Mutating a minibinder against a Macrococcus XRE family transcriptional regulator

The binder covered a mostly helical, largely polar surface on its target, an XRE family transcriptional regulator from Macrococcus. A histidine and a lysine lay at one end, a valine and a glycine offered a small nonpolar patch, and a stretch rich in hydrogen-bonding side chains led into a loop bearing another lysine.

Target sequence: MKKERYVKLRVALEERGIKHKEVADLIDVTVGTFSQKINRNKSNFTIDEAAAIAKHLNVTIDELFSD

Starting binder, 79 residues: MNLKDIILSDEKNQLKAFKEFYELQKDSGFFNPKDEEDVYLYASDFVTFLKEDYGVTDEKLLKELSNKYIDFLREIGNQ

In silico complex, binder last:
């Protein structure tokens, strides 16, 4: 069983009612690619993508991406 | 895309939804449909999408849809 990755990011989006598609649009990827990144399935966020998400949510990168 | 309504309706709509989501995934470039690990990774990403974008919470339904998507992905590998 694979452990959930980026749990803080998932929780932050759920609390704000933000869908994954909305964040995918923010960083210019498909929602399919976003799912790959947030699951770490042979993929990850770039530093620029992580910074854009954190800025959008008005939090630090560590508050979202530190597992 | 109204994936939740399509998936809960019938097999024709379900196959259409699978094809649509597969198109959203294939830009990644890693997918080898003959590699079972890749098939399971793609299916796990599909489950994440169902949960987070369409609010599917029924674990039995999620497992059934995941298994059907896996079968769909295996058929791509057999072409």
């Amino acid at each position: 069983m694979k452990k959930e990755r980026y749990v803080k990011l998932r929780v932050a989006l759920e609390e704000r009612g933000i869908k994954h598609k909305e964040v995918a649009d923010l960083i210019d990827v498909t929602v399919g690619t976003f799912s790959q990144k947030i699951n770490r399935n042979k993929s990850n966020f770039t530093i620029d993508e992580a910074a854009a998400i954190a800025k959008h949510l008005n939090v630090t990168i560590d508050e979202l991406f530190s597992d | 895309m109204n994936l939740k309504d399509i998936i809960l309706s019938d097999e024709k709509n379900q196959l259409k939804a699978f094809k649509e989501f597969y198109e959203l995934q294939k830009d990644s470039g890693f997918f080898n449909p003959k590699d079972e690990e890749d098939v399971y990774l793609y299916a796990s990403d599909f489950v994440t999408f169902l949960k987070e974008d369409y609010g599917v919470t029924d674990e039995k339904l999620l497992k059934e849809l995941s298994n059907k998507y896996i079968d769909f992905l295996r058929e791509i590998g057999n072409q």

All structures and outcomes here were computed, not measured, with each effect judged at the predicted binding interface.

In the starting model, the binder's second helix set F21, L24 and Q25 against target G32, T30 and Q36, respectively. The following loop reached target Q36 through S28 and F30. The third helix ran from binder D38, paired with target K42, to binder E52 and D53, both beside target H20. Each step mutated the working design, the best one found up to that point, which at first was the starting binder.

1. L24T/D45L, placed in the working design, seemed strongly unfavorable to predicted binding. Binder L24 had rested against target T30 and made a backbone hydrogen bond to it, while binder D45 had hydrogen-bonded to target N39 and N41. A leucine side chain cannot make the aspartate's bonds, but the variant could not be placed reliably, and this step alone did not separate the mutations.

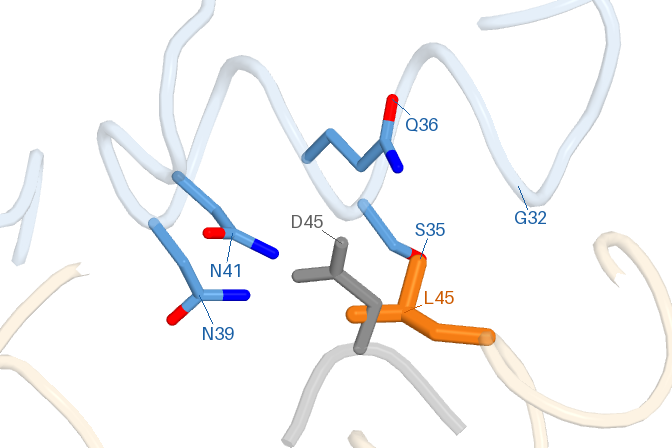
Binder D45L near target S35, Q36, N39 and N41, with the old side chain gray, the new one orange and target residues blue. In every panel, a dashed line is a polar contact in that particular model; the text counts only contacts that most of the models share.

2. For this binder, F30N/F49W was predicted to hinder binding severely. Binder F30 had lain against target Q36 and K42, and binder F49 against target V31. Asparagine removed one aromatic ring and tryptophan enlarged the other, so lost contact or crowding could have been responsible. The new complex was too uncertain to tell.

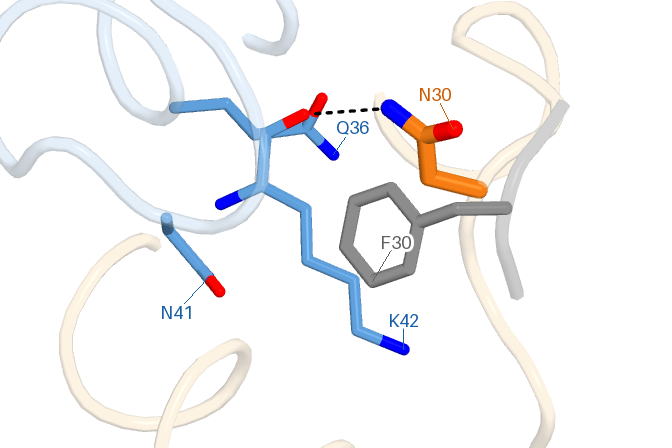
Binder F30N with target Q36, N41 and K42.

3. Adding D45E/D53P was expected to make binding much weaker. Binder D53 had touched target H20 and hydrogen-bonded to the backbone of target K21. Proline lacks that carboxylate and can distort a helix, while glutamate at binder position 45 might have overreached target N39 and N41. No dependable pose emerged to check either idea.

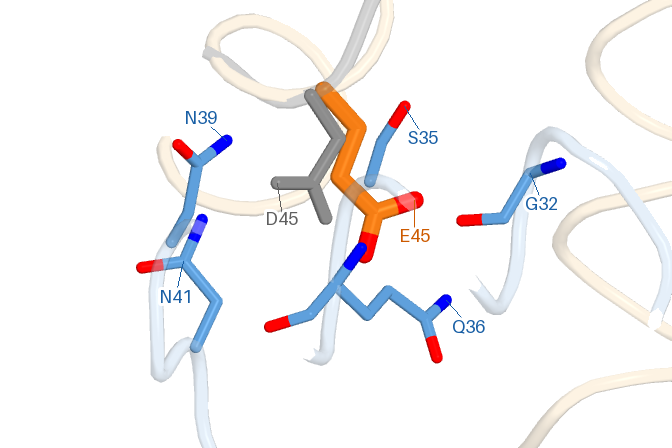
Binder D45E, laid onto the earlier design's pose, near target S35, Q36, N39 and N41.

4. Q25Y, by the prediction, probably left the binder holding the target far less tightly. Binder Q25 had been linked to target Q36 by a backbone hydrogen bond, and the variant had no well-defined placement. As the only mutation, tyrosine accounted for the loss, perhaps because its rigid ring fitted poorly where the second helix approached the target.

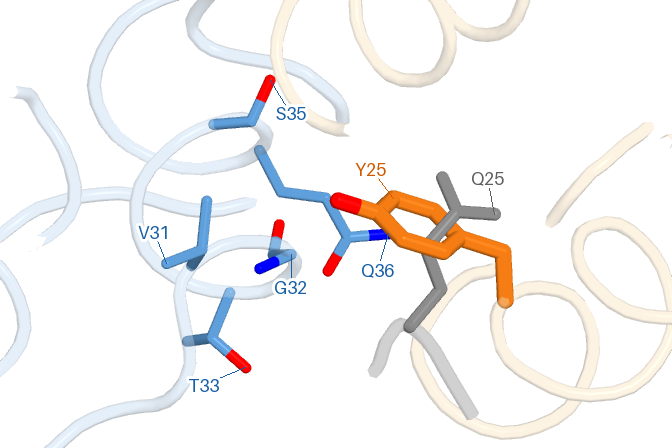
Binder Q25Y with target G32, T33 and Q36.

5. Computationally, the binder carrying F49H/E52L bound very unfavorably compared with the working design. Binder F49 had covered target V31, and binder E52 had leaned on target H20. Histidine is a more polar partner for valine than phenylalanine is, which may have mattered, but the new contacts were unresolved and the leucine could also have contributed.

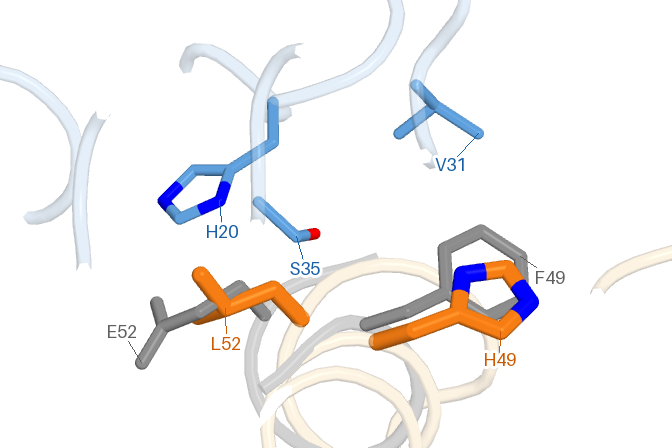
Binder F49H/E52L, laid onto the earlier design's pose, near target H20, V31 and S35.

6. On this prediction, S28N/Y42F made binding much weaker. Binder S28 had hydrogen-bonded to target Q36, which binder Y42 only grazed. Both changes were chemically modest, a longer polar side chain and the removal of a hydroxyl, yet the complex lost its definition. Possibly the loop had little room for anything beyond serine.

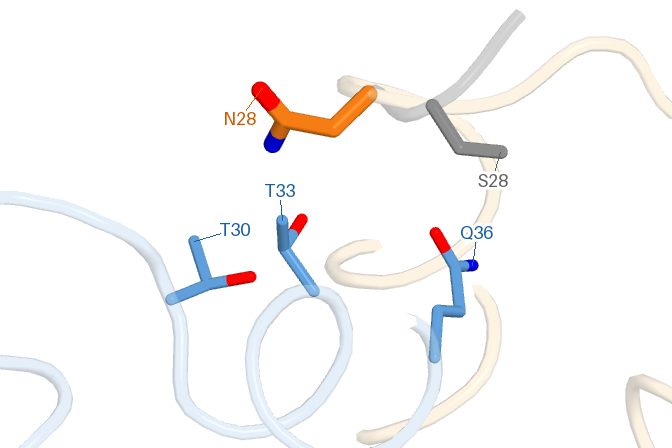
Binder S28N, laid onto the earlier design's pose, near target T30, T33 and Q36.

7. D27Y/F30M appeared highly unfavorable to modelled binding. Binder D27 had made no lasting contact with the target, whereas binder F30 had met target Q36 and K42. The variant's placement was uncertain. Trading a charge for a ring and a ring for a flexible chain might have reshaped the loop.

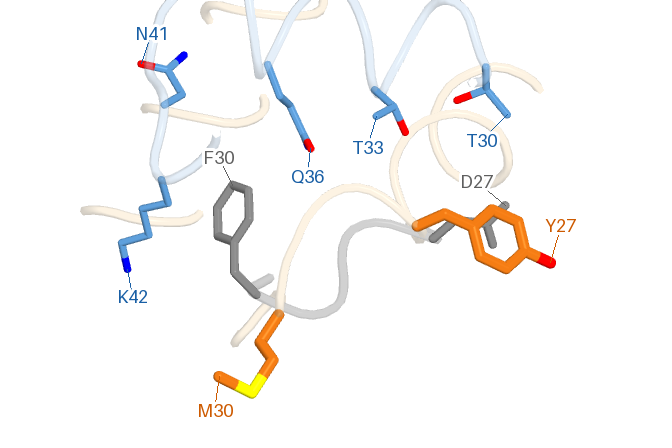
Binder D27Y/F30M with target T30, T33, Q36, N41 and K42.

8. L24T was predicted to help binding. Binder T24 kept the backbone hydrogen bond to target T30, shifted its packing from there to target V31, and added a hydrogen bond to the backbone of target G32. Threonine's compact pairing of a methyl and a hydroxyl plausibly suited a valine next to an accessible backbone. This also pointed to D45L as the likely liability in step 1. L24T entered the working design.

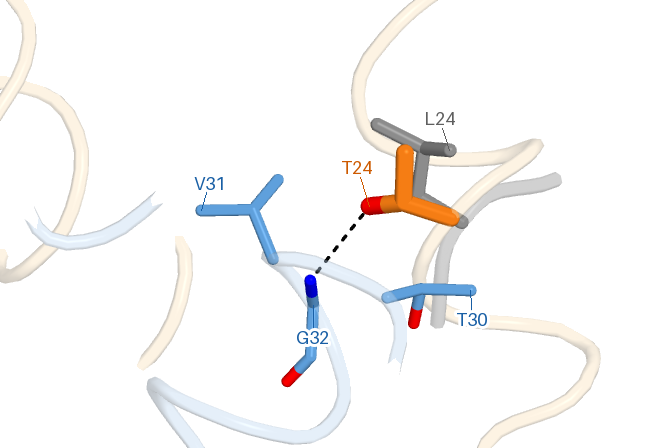
Binder L24T with target T30, V31 and G32.

9. Adding T24Q/F30N was expected to weaken binding greatly. Binder Q24 retained the hydrogen bonds to target T30 and G32 but rested against T30 instead of V31. Binder position 30 exchanged a faint contact with target Q36 for one with K42, and binder S28 lost its contact with target T33. Keeping the hydrogen bonds was evidently not enough, though either mutation could have disturbed the fit.

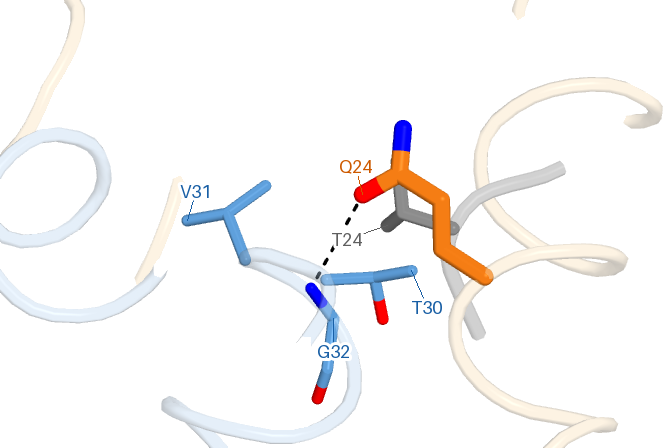
Binder T24Q with target T30, V31 and G32.

10. S28L/E52D probably left the binder far more loosely bound, as modelled. In the working design, binder S28 touched target T33 and hydrogen-bonded to target Q36. Binder E52 formed a salt bridge with target R10 and a hydrogen bond with target H20, while lying near the like-charged target E4. Leucine removed a hydroxyl and aspartate shortened the acid's reach, but no trustworthy pose showed which mattered.

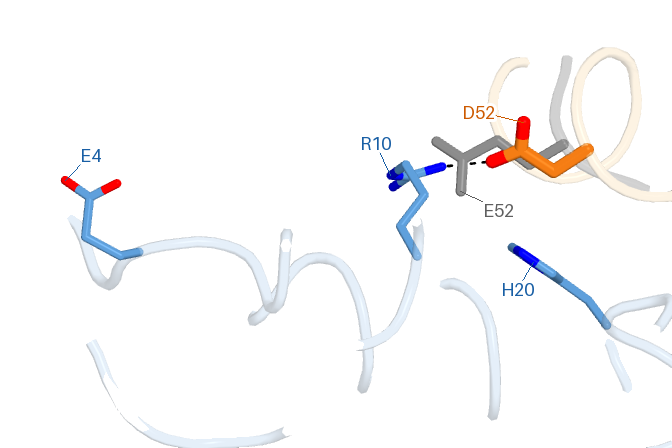
Binder E52D with target E4, R10 and H20.

11. Computationally, the binder carrying D45F bound much less favorably than the working design. Binder D45 had nestled among target S35, Q36 and N41, hydrogen-bonding to target N39 and N41. With phenylalanine there, no clear binding mode remained. A bulky nonpolar ring presumably crowded this polar site and left the asparagines without their partner.

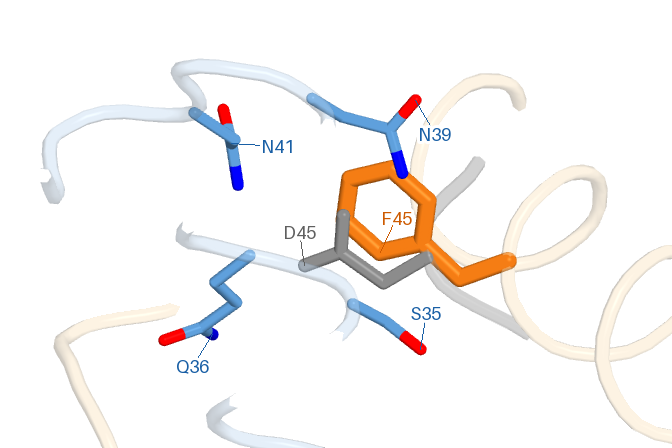
Binder D45F with target S35, Q36, N39 and N41.

12. On this prediction, T24I/S44L made binding far weaker. Both mutations replaced a hydroxyl-bearing side chain with hydrocarbon. Binder T24 had hydrogen-bonded to the backbone of target G32, and binder S44 to target N41. Losing either bond was a reasonable explanation, although the variant's own contacts could not be established.

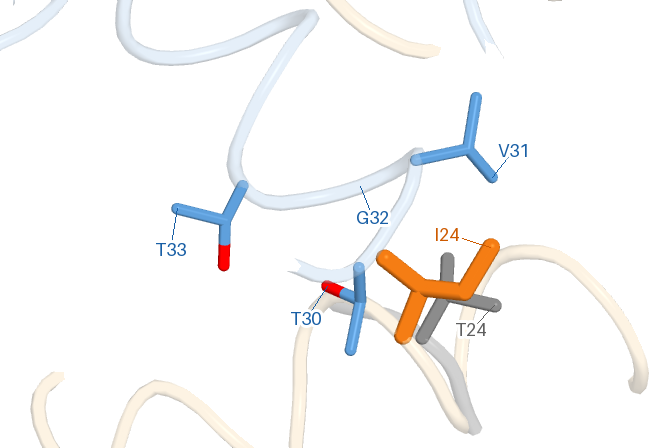
Binder T24I, laid onto the earlier design's pose, near target T30, V31, G32 and T33.

13. F49Y/E52A, placed in the working design, seemed favorable to predicted binding. Binder Y49 stayed against target V31, which binder F21 now reached as well. Binder A52 still touched target H20, giving up the hydrogen bond to it and the salt bridge with target R10, but also removing a negative charge near target E4. Less repulsion or better enclosure of the valine may have outweighed those losses. Neither mutation was tested alone, and both joined L24T in the working design.

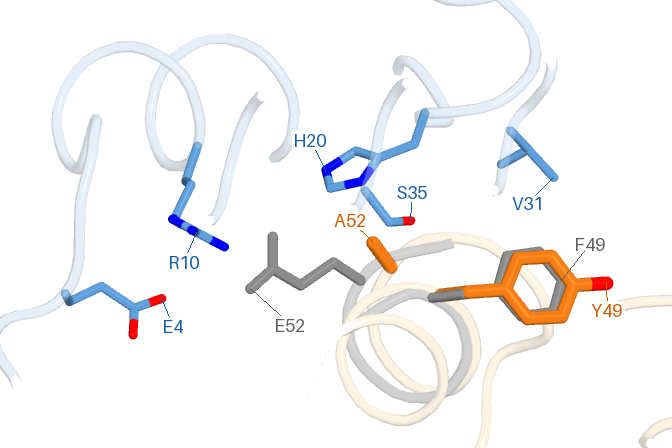
Binder F49Y/E52A with target E4, R10, H20 and V31.

14. For this binder, Q25L/T48Y was computed to hinder binding badly. Binder Q25 had only brushed target G32 in the working design, while binder T48 had hydrogen-bonded to target N39. Tyrosine carries its hydroxyl much farther out and may not have preserved that bond. The pose was unreliable, and a cost from the leucine remained possible.

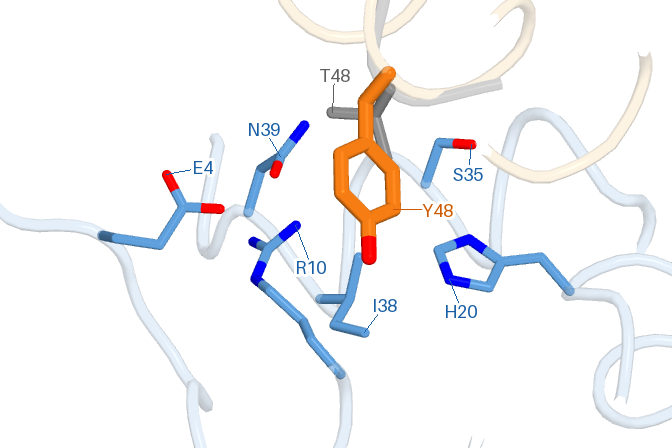
Binder T48Y, laid onto the earlier design's pose, near target R10, H20, S35, I38 and N39.

15. Adding D45S was expected to make binding weaker. Binder S45 kept a hydrogen bond to target N41 and gained one to target Q36, plus a backbone bond to target S35. Binder F30 and Y42 also settled against target N41 and Q36, respectively. However, position 45 lost its bond to target N39 and its packing against N41. The setback was milder than with phenylalanine, suggesting that a small polar residue could partly stand in for aspartate.

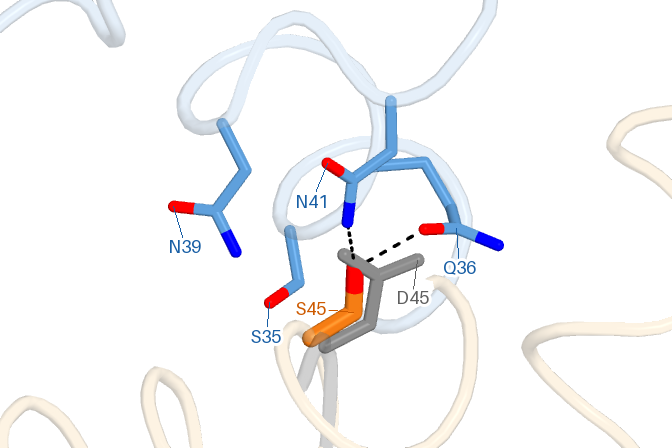
Binder D45S with target S35, Q36, N39 and N41.

16. F21Y/Q25M, by the calculation, probably left the binder gripping the target much less tightly. Binder Y21 stayed on target G32 but lost target V31. Binder M25 gained a backbone hydrogen bond to target Q36, which binder Y42 also contacted. Farther away, binder L41 no longer lay against target N41 and K42, and binder S44 lost its bond to target N41. Changes in the second helix thus appeared to unseat part of the third.

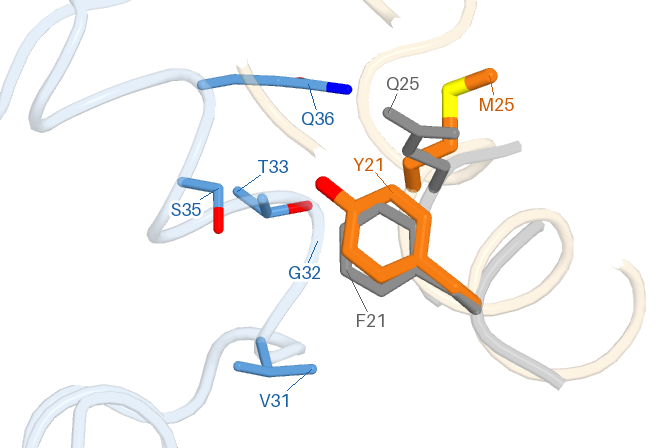
Binder F21Y/Q25M with target V31, G32 and Q36.

17. Computationally, the binder carrying T24Y/T48Q compared very unfavorably with the working design. Binder Y24 lay against target T30 and V31 and kept the backbone bond to T30, but lost the bond to target G32. Binder Q48 left target N39 to hydrogen-bond with target R10 and touch target H20. Binder F30 gained a backbone bond to target Q36. The new contacts apparently did not replace what one or both threonines had supplied.

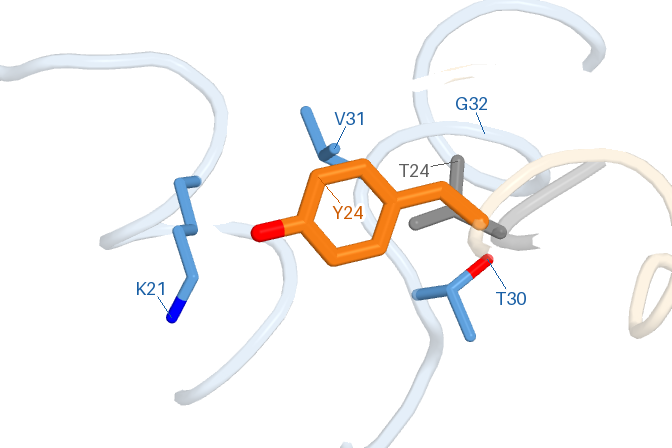
Binder T24Y with target K21, T30, V31 and G32.

18. On this prediction, D35E made no appreciable difference to binding. Neither aspartate nor glutamate at this binder loop position touched the target consistently, and the charge was preserved, which probably explained the indifference. The mutation was not carried forward.

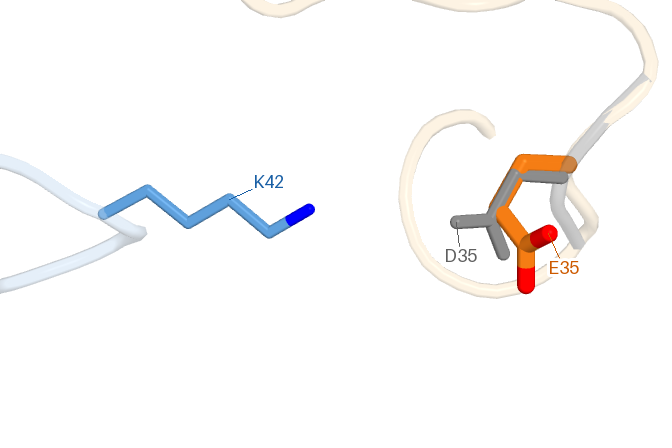
Binder D35E with target K42.

19. S28L/D53Q seemed strongly unfavorable to predicted binding. Binder D53 had rested against target K19 and H20 and hydrogen-bonded to the backbone of target H20 and K21, a role well suited to a short carboxylate. Glutamine is longer and neutral, and leucine again removed the binder hydroxyl that had engaged target Q36. The variant had no settled placement, so the loss could not be assigned to either mutation.

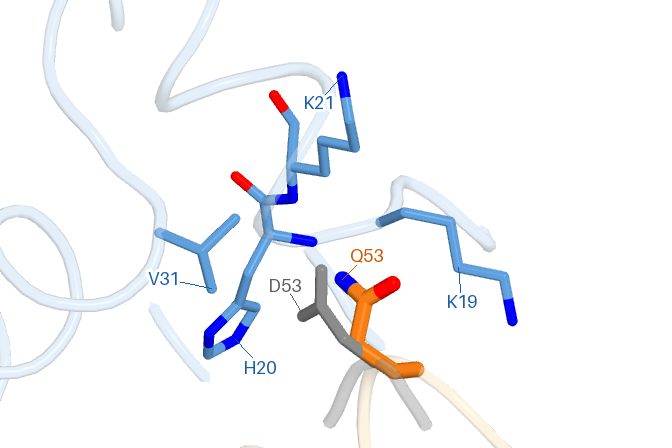
Binder D53Q with target K19, H20 and K21.

The best design overall carried L24T/F49Y/E52A. Its predicted binding was far better than that of the starting binder, and its interface was modelled with confidence.

Final sequence: MNLKDIILSDEKNQLKAFKEFYETQKDSGFFNPKDEEDVYLYASDFVTYLKADYGVTDEKLLKELSNKYIDFLREIGNQ

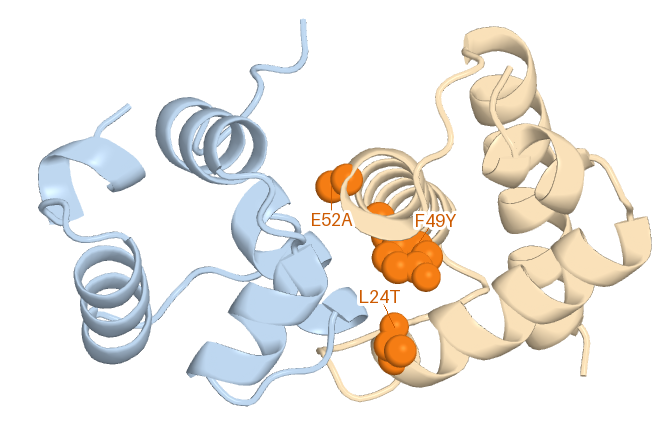
The whole final complex, with the target pale blue, the binder pale orange and the side chains that differ from the start as orange spheres.

Around target T30, V31 and G32, the predictions favored a small polar residue accompanied by aromatic rings. Threonine at binder position 24 touched the valine and hydrogen-bonded to the glycine backbone, and it was the only gain traced to a single mutation. Binder F21 and Y49 also covered target V31. Beside target H20, alanine sufficed at binder position 52 when paired with Y49, so a salt bridge to target R10 was dispensable in that setting.

Along the polar surface, the predictions favored keeping short hydrogen-bonding side chains. The clearest case was aspartate at binder position 45, bridging target N39 and N41. The best model also retained binder S28 at target Q36, binder S44 at target N41, binder T48 at target N39, and binder D53 at the backbone of target H20 and K21, although these were only ever mutated alongside other positions. Binder D38 formed a salt bridge with target K42, and binder L41 lay against target N41 and K42, but neither was varied.

The predictions argued most directly against phenylalanine at binder position 45 and tyrosine at position 25, and less strongly against serine at position 45. Paired mutations that enlarged the short polar contact residues or replaced binder F30 also fared poorly. Several variants made new contacts and still bound less well in the models, so the predictions favored preserving the close fit of both binder helices over reaching for new partners.